The starting design was a 71-residue minibinder set against an SCP domain-containing protein from the hookworm Necator americanus. Every structure and binding effect described here is a computational prediction, not a measurement.

Target: MTILKEIFKVVFAVSLSGSLQEELPMCNDEKYGLNDNTRDQLYNGIKPLMKSGQLAYKCELEVASGMILEDPNKDFQFTEATKTYPLIFEVEAKDGDTPSSVNKAALKFWEKYIPHLGTSRKAVGCGYLLQWGYHKFICLFDDKE

Starting design: MSDPGKAKIILLYRDEDTGETFQHPERLSVREDIDTDDVDRAVEDALRRLRKDRPISLWGIKVRFRRRSRR

Predicted complex (target, then binder):
């Protein structure tokens, strides 16, 4: 019983490790937590565009992103104080919008601006808010070098 | 006549000599739908103008799109 259980754990762990892109943490902030599907779609859309070839997702940046979107008068105050790089996309909500379609719109806009991150930024966290008739997105990038 | 789309743009810059960050001093807007070549051109033009005098890099961008509508 015990030996079989340990063998099953090892086999499961090896299979999981060999087949997964397991860079995404579970971010569980009650107020500023991003929907899991949106986090997955944004992260997987951004990572291939990074010049650094690396991208970690940080829940601390996700919380900060949500806080920035909540207060539009603080667009760059946090980023200047923490030396993070903001990409912010807001689009008027229309009938026919889906979560996936608006996530893709943000990614499409950001494609031309991700190269400006250079090679030193290797971490991201994103936020989303539907507010005042606008889909509001932000991704914050950590300036590690 | 339809109401054209509009993009409002805010840029954050870094002066690479001093390390200071600052926002673009003028409000930038363009008439554009979400498909975004006019925004990209406006950003490139702004960077080119600033770079004549100083070593400036782009360090952040915010854009707000009001989408085209039919009346």
């Amino acid at each position: 019983m015990t030996i079989l259980k340990e063998i099953f754990k090892v086999v499961f762990a090896v299979s999981l490790s060999g087949s997964l892109q397991e860079e995404l943490p579970m971010c569980n902030d009650e107020k500023y937590g991003l929907n899991d599907n949106t986090r997955d779609q944004l992260y997987n859309g951004i990572k291939p565009l990074m010049k650094s070839g690396q991208l970690a997702y940080k829940c601390e940046l996700e919380v900060a992103s949500g806080m920035i979107l909540e207060d539009p008068n603080k667009d760059f105050q946090f980023t200047e104080a923490t030396k993070t790089y903001p990409l912010i996309f807001e689009v008027e909500a229309k009938d026919g919008d889906t979560p996936s379609s608006v996530n893709k719109a943000a990614l499409k806009f950001w494609e031309k601006y991700i190269p400006h991150l250079g090679t030193s930024r290797k971490a991201v966290g994103c936020g989303y808010l539907l507010q005042w008739g606008y889909h509001k997105f932000i991704c914050l990038f950590d300036d590690k070098e | 006549m339809s109401d054209p789309g509009k993009a409002k743009i805010i840029l954050l810059y870094r002066d690479e000599d001093t390390g200071e960050t600052f926002q673009h001093p003028e409000r930038l807007s363009v008439r554009e739908d979400i498909d975004t070549d006019d925004v990209d051109r406006a950003v490139e033009d702004a960077l080119r103008r600033l770079r004549k005098d100083r070593p400036i890099s782009l360090w952040g961008i915010k854009v707000r799109f009001r989408r085209r509508s039919r009346r």

The binder's third strand lay along the edge of a target strand, with Ile61, Val63 and Phe65 making backbone hydrogen bonds to the target's Pro86, Ile88, Glu90 and Glu92. These side chains and the binder's helix covered an aromatic patch formed by the target's Phe89, Phe109 and Tyr113. The binder's first two strands rested on the target's Phe76.

In trial 1, the swaps Gln23→Glu, Leu58→Gln and Val63→Ile were predicted to reduce affinity sharply. Gln23, in the second strand, had touched the target's Phe76, while Leu58 and Val63, in the third, had covered the aromatic patch. No reliable complex emerged, so the cause was unclear.

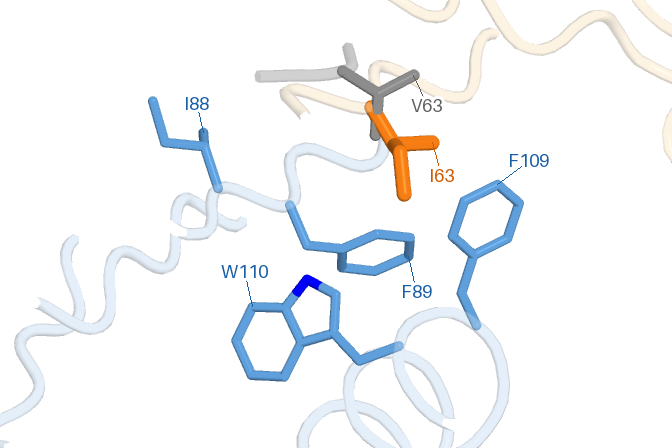
Val63→Ile, with the old side chain gray, the new one orange and the target's Ile88, Phe89, Phe109 and Trp110 blue. These views use one predicted model apiece and draw its polar contacts as dashes; a bond that most other predictions lack is treated as absent in the text.

In trial 2, Asp40→Glu, Leu58→Glu and Arg64→Gly were expected to lower affinity greatly. Asp40 in the helix and Arg64 in the third strand had formed salt bridges with the target's Lys112 and Glu90, respectively. The variant found no dependable placement. Glycine cannot make such a bridge, and glutamate probably replaced Leu58 poorly against the target's Tyr113 and His116.

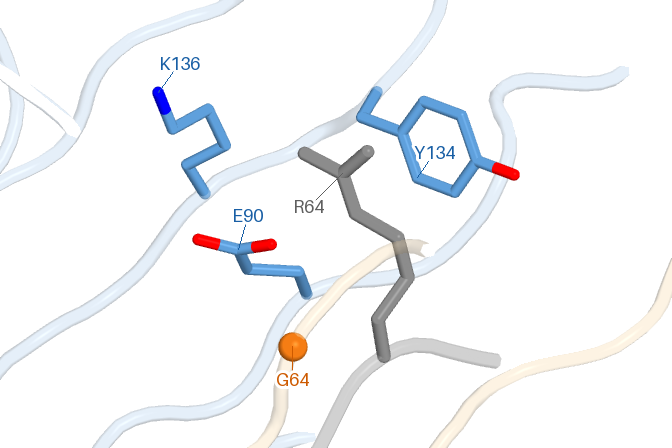
Arg64→Gly, laid onto the earlier pose, with the target's Glu90, Tyr134 and Lys136.

Trial 3 grafted Ile34→Phe, Leu58→Gly and Phe65→His onto the running best, and its predicted grip loosened drastically. Ile34, in a loop, had only grazed the target, but Phe65 had nestled against the target's Phe89, Val91 and Phe109. The binding mode became uncertain, perhaps because positions 58 and 65 both gave up hydrophobic surface.

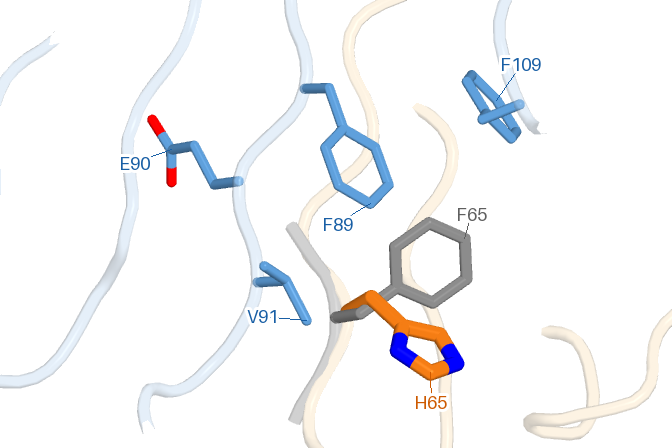
Phe65→His with the target's Phe89, Glu90, Val91 and Phe109.

In trial 4, Gly60→Asn was predicted to leave a far poorer binder. Gly60, in the third strand, had just brushed the target's Tyr85 and Pro86. With asparagine there, no convincing complex formed, which so slight an original contact did not explain.

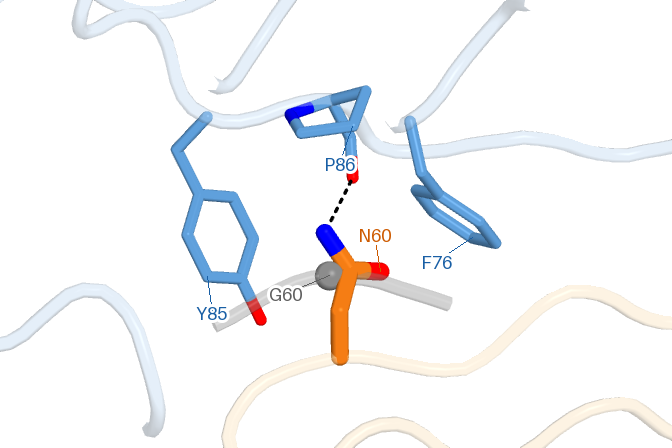
Gly60→Asn with the target's Phe76, Tyr85 and Pro86.

In trial 5, Thr36→Phe, Asp40→His and Ser69→Arg were computed to be beneficial for binding, and this design became the running best. In the helix, Phe36 reached the target's Phe89 and Lys108 as well as Phe109, which threonine had already touched. His40 gave up the salt bridge to the target's Lys112 but kept the hydrogen bond to Tyr113 and lay against Phe109, Lys112 and Tyr113. In the tail, Arg69 formed a new salt bridge with the target's Glu92. The trial could not apportion the credit.

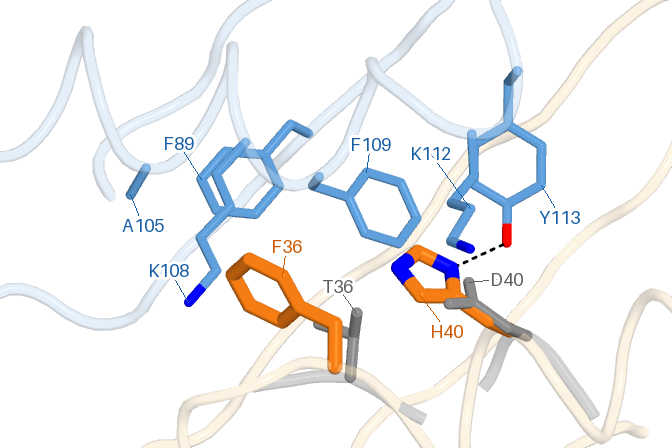
Asp40→His and Thr36→Phe with the target's Phe89, Lys108, Phe109, Lys112 and Tyr113.

In trial 6, Leu12→Val, Gly60→His and Phe65→Leu reduced predicted affinity. Val12, in the first strand, still met the target's Phe76 but no longer Glu80, and Leu65 kept only Val91 of its three packing partners. His60 fitted against the target's Tyr85 and Pro86, so a side chain could be accommodated there, although the neighboring Leu58 and Ile61 lost backbone hydrogen bonds to those residues.

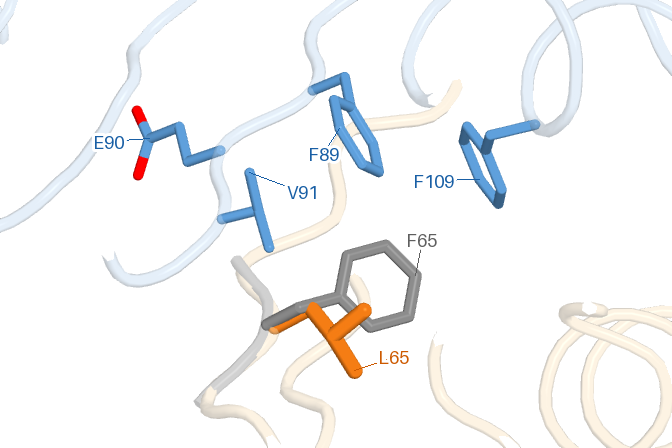
Phe65→Leu with the target's Phe89, Glu90, Val91 and Phe109.

In trial 7, Trp59→Phe, Lys62→Pro and Arg69→Ser were expected to lower affinity steeply. Trp59 had leaned on the target's Tyr85 and Arg121, Lys62 had bridged to Asp75 and Glu90, and Arg69 to Glu92. The variant had no settled position. Proline lacks a backbone NH and may have distorted the pairing strand.

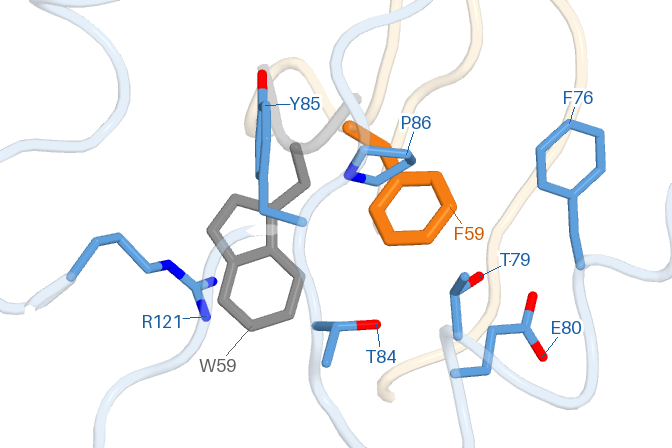
Trp59→Phe with the target's Phe76, Tyr85, Pro86 and Arg121.

Trial 8 introduced Phe36→Leu, Leu58→Phe and Phe65→Arg, which greatly loosened the modelled grip. Leu36 held only the target's Lys108, and Arg65 lost both the hydrophobic packing and the backbone pairing of phenylalanine. Phe58 met the target's Phe109 and Tyr113, but the binder shifted and its first two strands left Phe76. A charged side chain probably suited the nonpolar site at 65 badly.

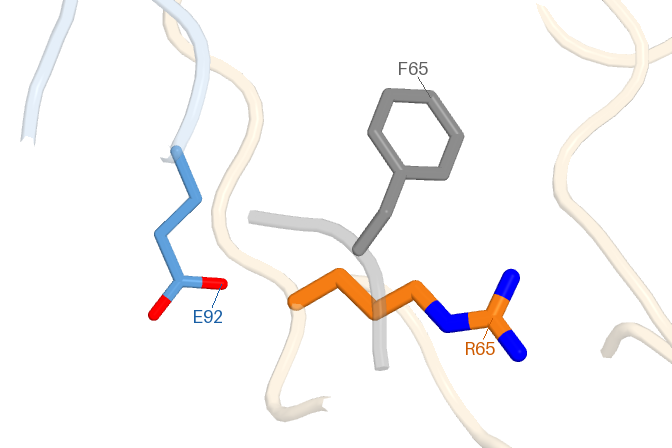
Phe65→Arg and the target's Glu92, with the old binder laid onto the new pose.

In trial 9, Asp35→Val was predicted to leave binding essentially unchanged, and it was not kept. This loop residue had only skimmed the target's Lys108, and valine made no lasting contact, suggesting that the position contributed little.

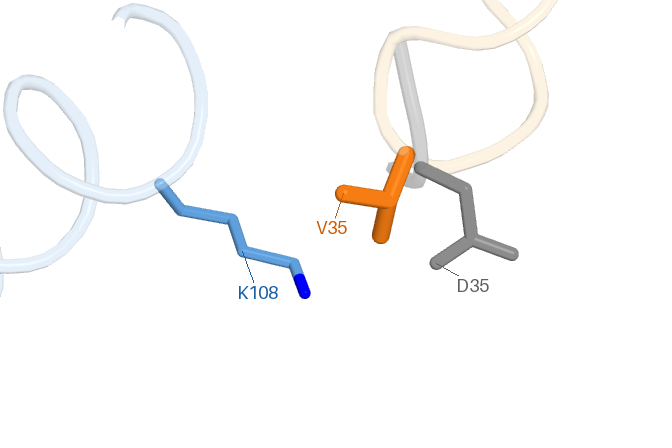
Asp35→Val with the target's Lys108.

In trial 10, Ile10→Val, Leu58→Phe and Ile61→Phe were computed to be highly detrimental. Val10, in the first strand, and Phe61 kept their predecessors' partners. Phe58, however, rested only on the target's Tyr85, losing the backbone hydrogen bond there and the contacts with Tyr113 and His116. Two new rings close together may have been too bulky.

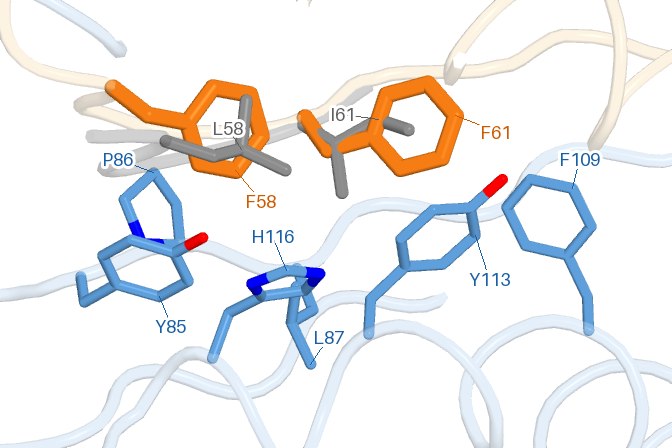
Ile61→Phe and Leu58→Phe with the target's Tyr85, Phe109, Tyr113 and His116.

In trial 11, Asp35→Pro, His40→Gly and Val63→Phe cut predicted affinity severely. Glycine removed the ring that had lain against the target's Phe109 and Tyr113, and phenylalanine may have overfilled valine's place against Phe89 and Phe109. No trustworthy structure was available to check either idea.

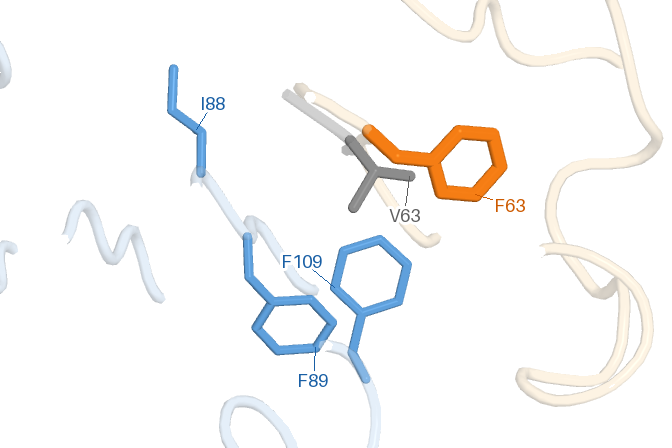
Val63→Phe with the target's Ile88, Phe89 and Phe109.

In trial 12, Ile61→Thr, Arg66→His and Arg67→Lys were expected to lower affinity substantially. The smaller, more polar Thr61 kept its backbone pairing but lost the target's Phe109. Just past the strand, Lys67 lacked arginine's salt bridge to the target's Asp97 and its side-chain hydrogen bond to the Glu92 backbone. New hydrogen bonds from His66 to the target's Glu92 and Tyr134 evidently did not compensate.

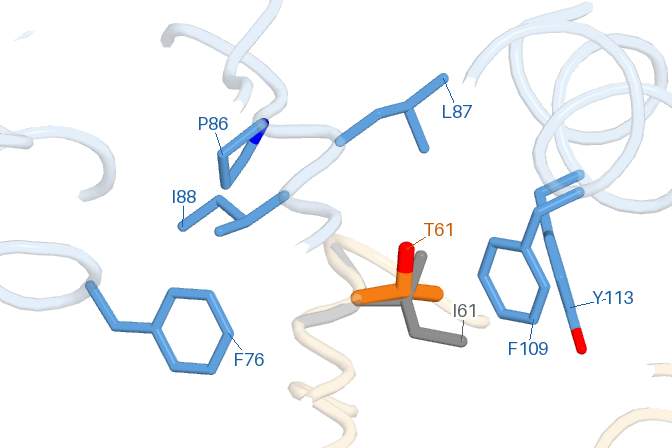
Ile61→Thr with the target's Pro86, Ile88, Phe109 and Tyr113.

Trial 13 placed Gln23→Leu on the running best, left its predicted grip about the same and was not carried forward. Leucine sat against the target's Phe76 as glutamine had, so extra hydrophobicity apparently added little here.

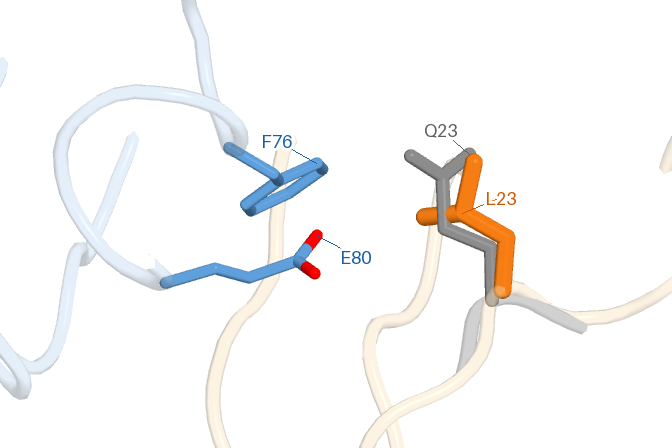
Gln23→Leu with the target's Phe76 and Glu80.

In trial 14, Lys62→Met, Val63→His and Phe65→Tyr were predicted to give a much poorer binder. No clear binding mode was found. Methionine could not keep lysine's salt bridges to the target's Asp75 and Glu90, and the other swaps put polar groups where nonpolar ones had met Phe89 and Phe109.

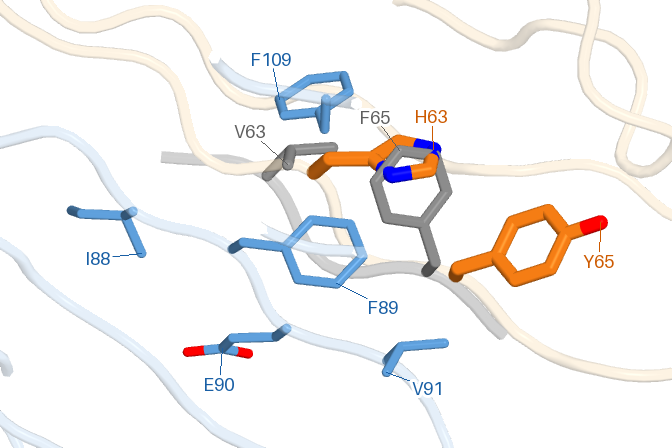
Phe65→Tyr and Val63→His with the target's Phe89, Val91 and Phe109.

In trial 15, His40→Asp, Phe65→His and Arg66→Tyr were strongly detrimental to predicted binding. Asp40 hardly reached the target's helix, and His65 lost the target's Phe109 and the backbone pairing with Glu92. Tyr66 stayed as peripheral as arginine had been. The loss plausibly came from thinner cover over the aromatic patch.

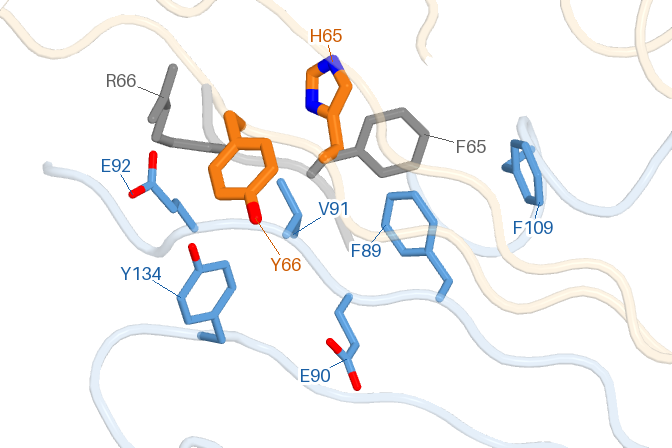
Phe65→His and Arg66→Tyr with the target's Phe89, Glu92, Phe109 and Tyr134.

In trial 16, the His40→Glu swap was predicted to reduce affinity heavily. Glutamate formed a salt bridge with the target's Lys112 but lost Phe109 and Tyr113, including the hydrogen bond, and the binder's Leu58 also came away from Tyr113. This lone swap suggested that histidine's packing and hydrogen bond were worth more than a complementary charge.

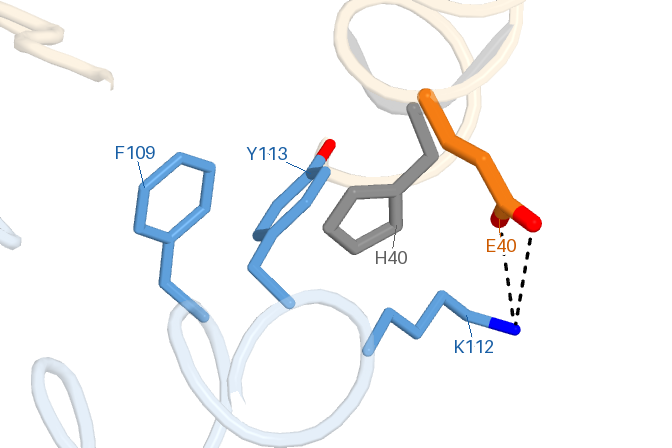
His40→Glu with the target's Phe109, Lys112 and Tyr113.

In trial 17, Ile34→Leu, Phe36→His and Phe65→Asp were expected to lower affinity dramatically. Ile34 had been marginal, but both phenylalanines had touched the target's Phe89 and Phe109. The variant could not be placed with confidence, possibly because aspartate brought a charge into a hydrophobic site near the target's Glu90 and Glu92.

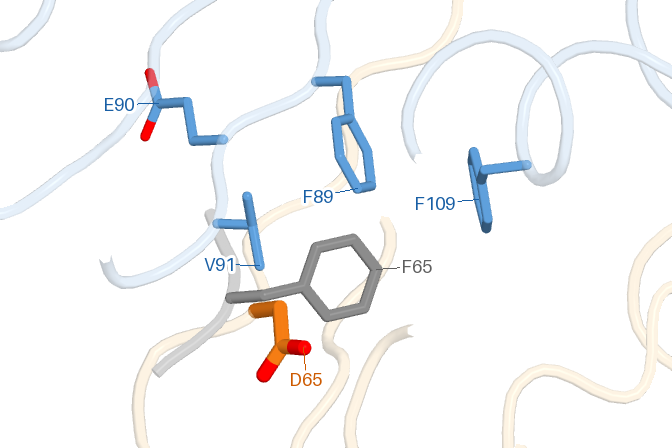
Phe65→Asp with the target's Phe89, Glu90, Val91 and Phe109.

Trial 18 grafted Phe36→Ala onto the running best, improved its predicted grip and became the new running best. Alanine gave up the ring's contacts with the target's Phe89 and Lys108 and scarcely reached Phe109. The binder's Ile34, however, now settled against the target's Phe89 and Val91. Removing the ring may have let that loop sit closer.

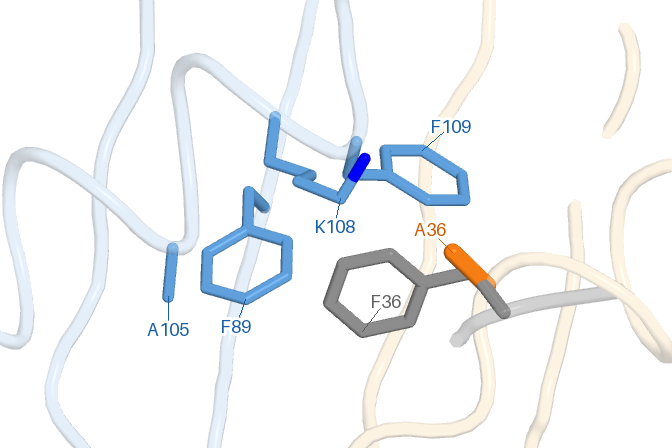
Phe36→Ala with the target's Phe89, Ala105, Lys108 and Phe109.

In trial 19, Val39→Ile, Ile61→Val and Phe65→Trp were predicted to leave a poorer binder. Ile39, in the helix, still touched the target's Phe109, and Val61 kept its partners and added Leu87. Trp65 lost the target's Phe109, and the binder's Ile34 lost Phe89 and Val91, perhaps displaced by the larger ring.

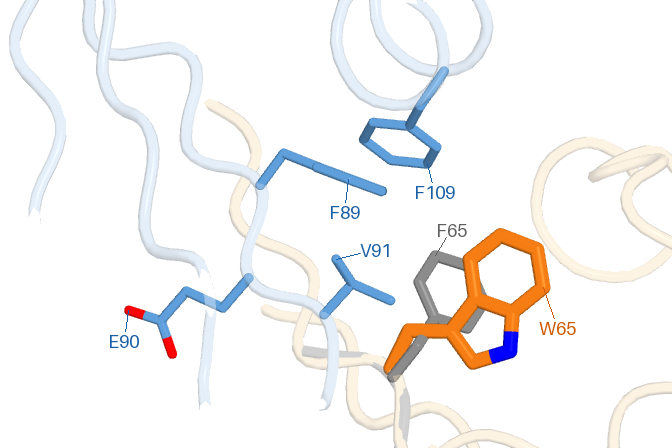
Phe65→Trp with the target's Phe89, Glu90, Val91 and Phe109.

The best design overall came from trial 18 and differed from the start by Thr36→Ala, Asp40→His and Ser69→Arg. It was predicted to bind far better than the starting design, with a confidently modelled interface.

Final design: MSDPGKAKIILLYRDEDTGETFQHPERLSVREDIDADDVHRAVEDALRRLRKDRPISLWGIKVRFRRRRRR

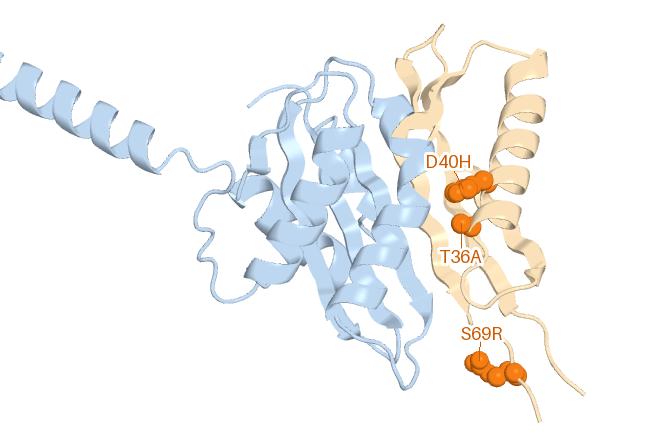
The final complex, with the target pale blue, the binder pale orange and the side chains that differ from the start as orange spheres.

The predictions favored a binder strand paired with the target from Pro86 to Glu92, with nonpolar side chains over the target's Phe89, Val91, Phe109 and Tyr113. In the binder these were Leu58, Ile61, Val63 and Phe65. Every variant that replaced one fared worse, though always with other swaps present. Single swaps favored histidine over glutamate at binder position 40, and alanine over phenylalanine at 36, which seemed to leave room for Ile34.

Around this core, the best design's Lys62, Arg64, Arg67 and Arg69 paired with the target's Asp75, Glu90, Asp97 and Glu92, respectively, while its Ile10, Leu12 and Gln23 covered the target's Phe76. Binder positions 23 and 35 each tolerated a hydrophobic swap without gain. The predictions argued against asparagine at 60 and, less directly, against proline in the pairing strand and polar, charged or oversized replacements for its nonpolar side chains.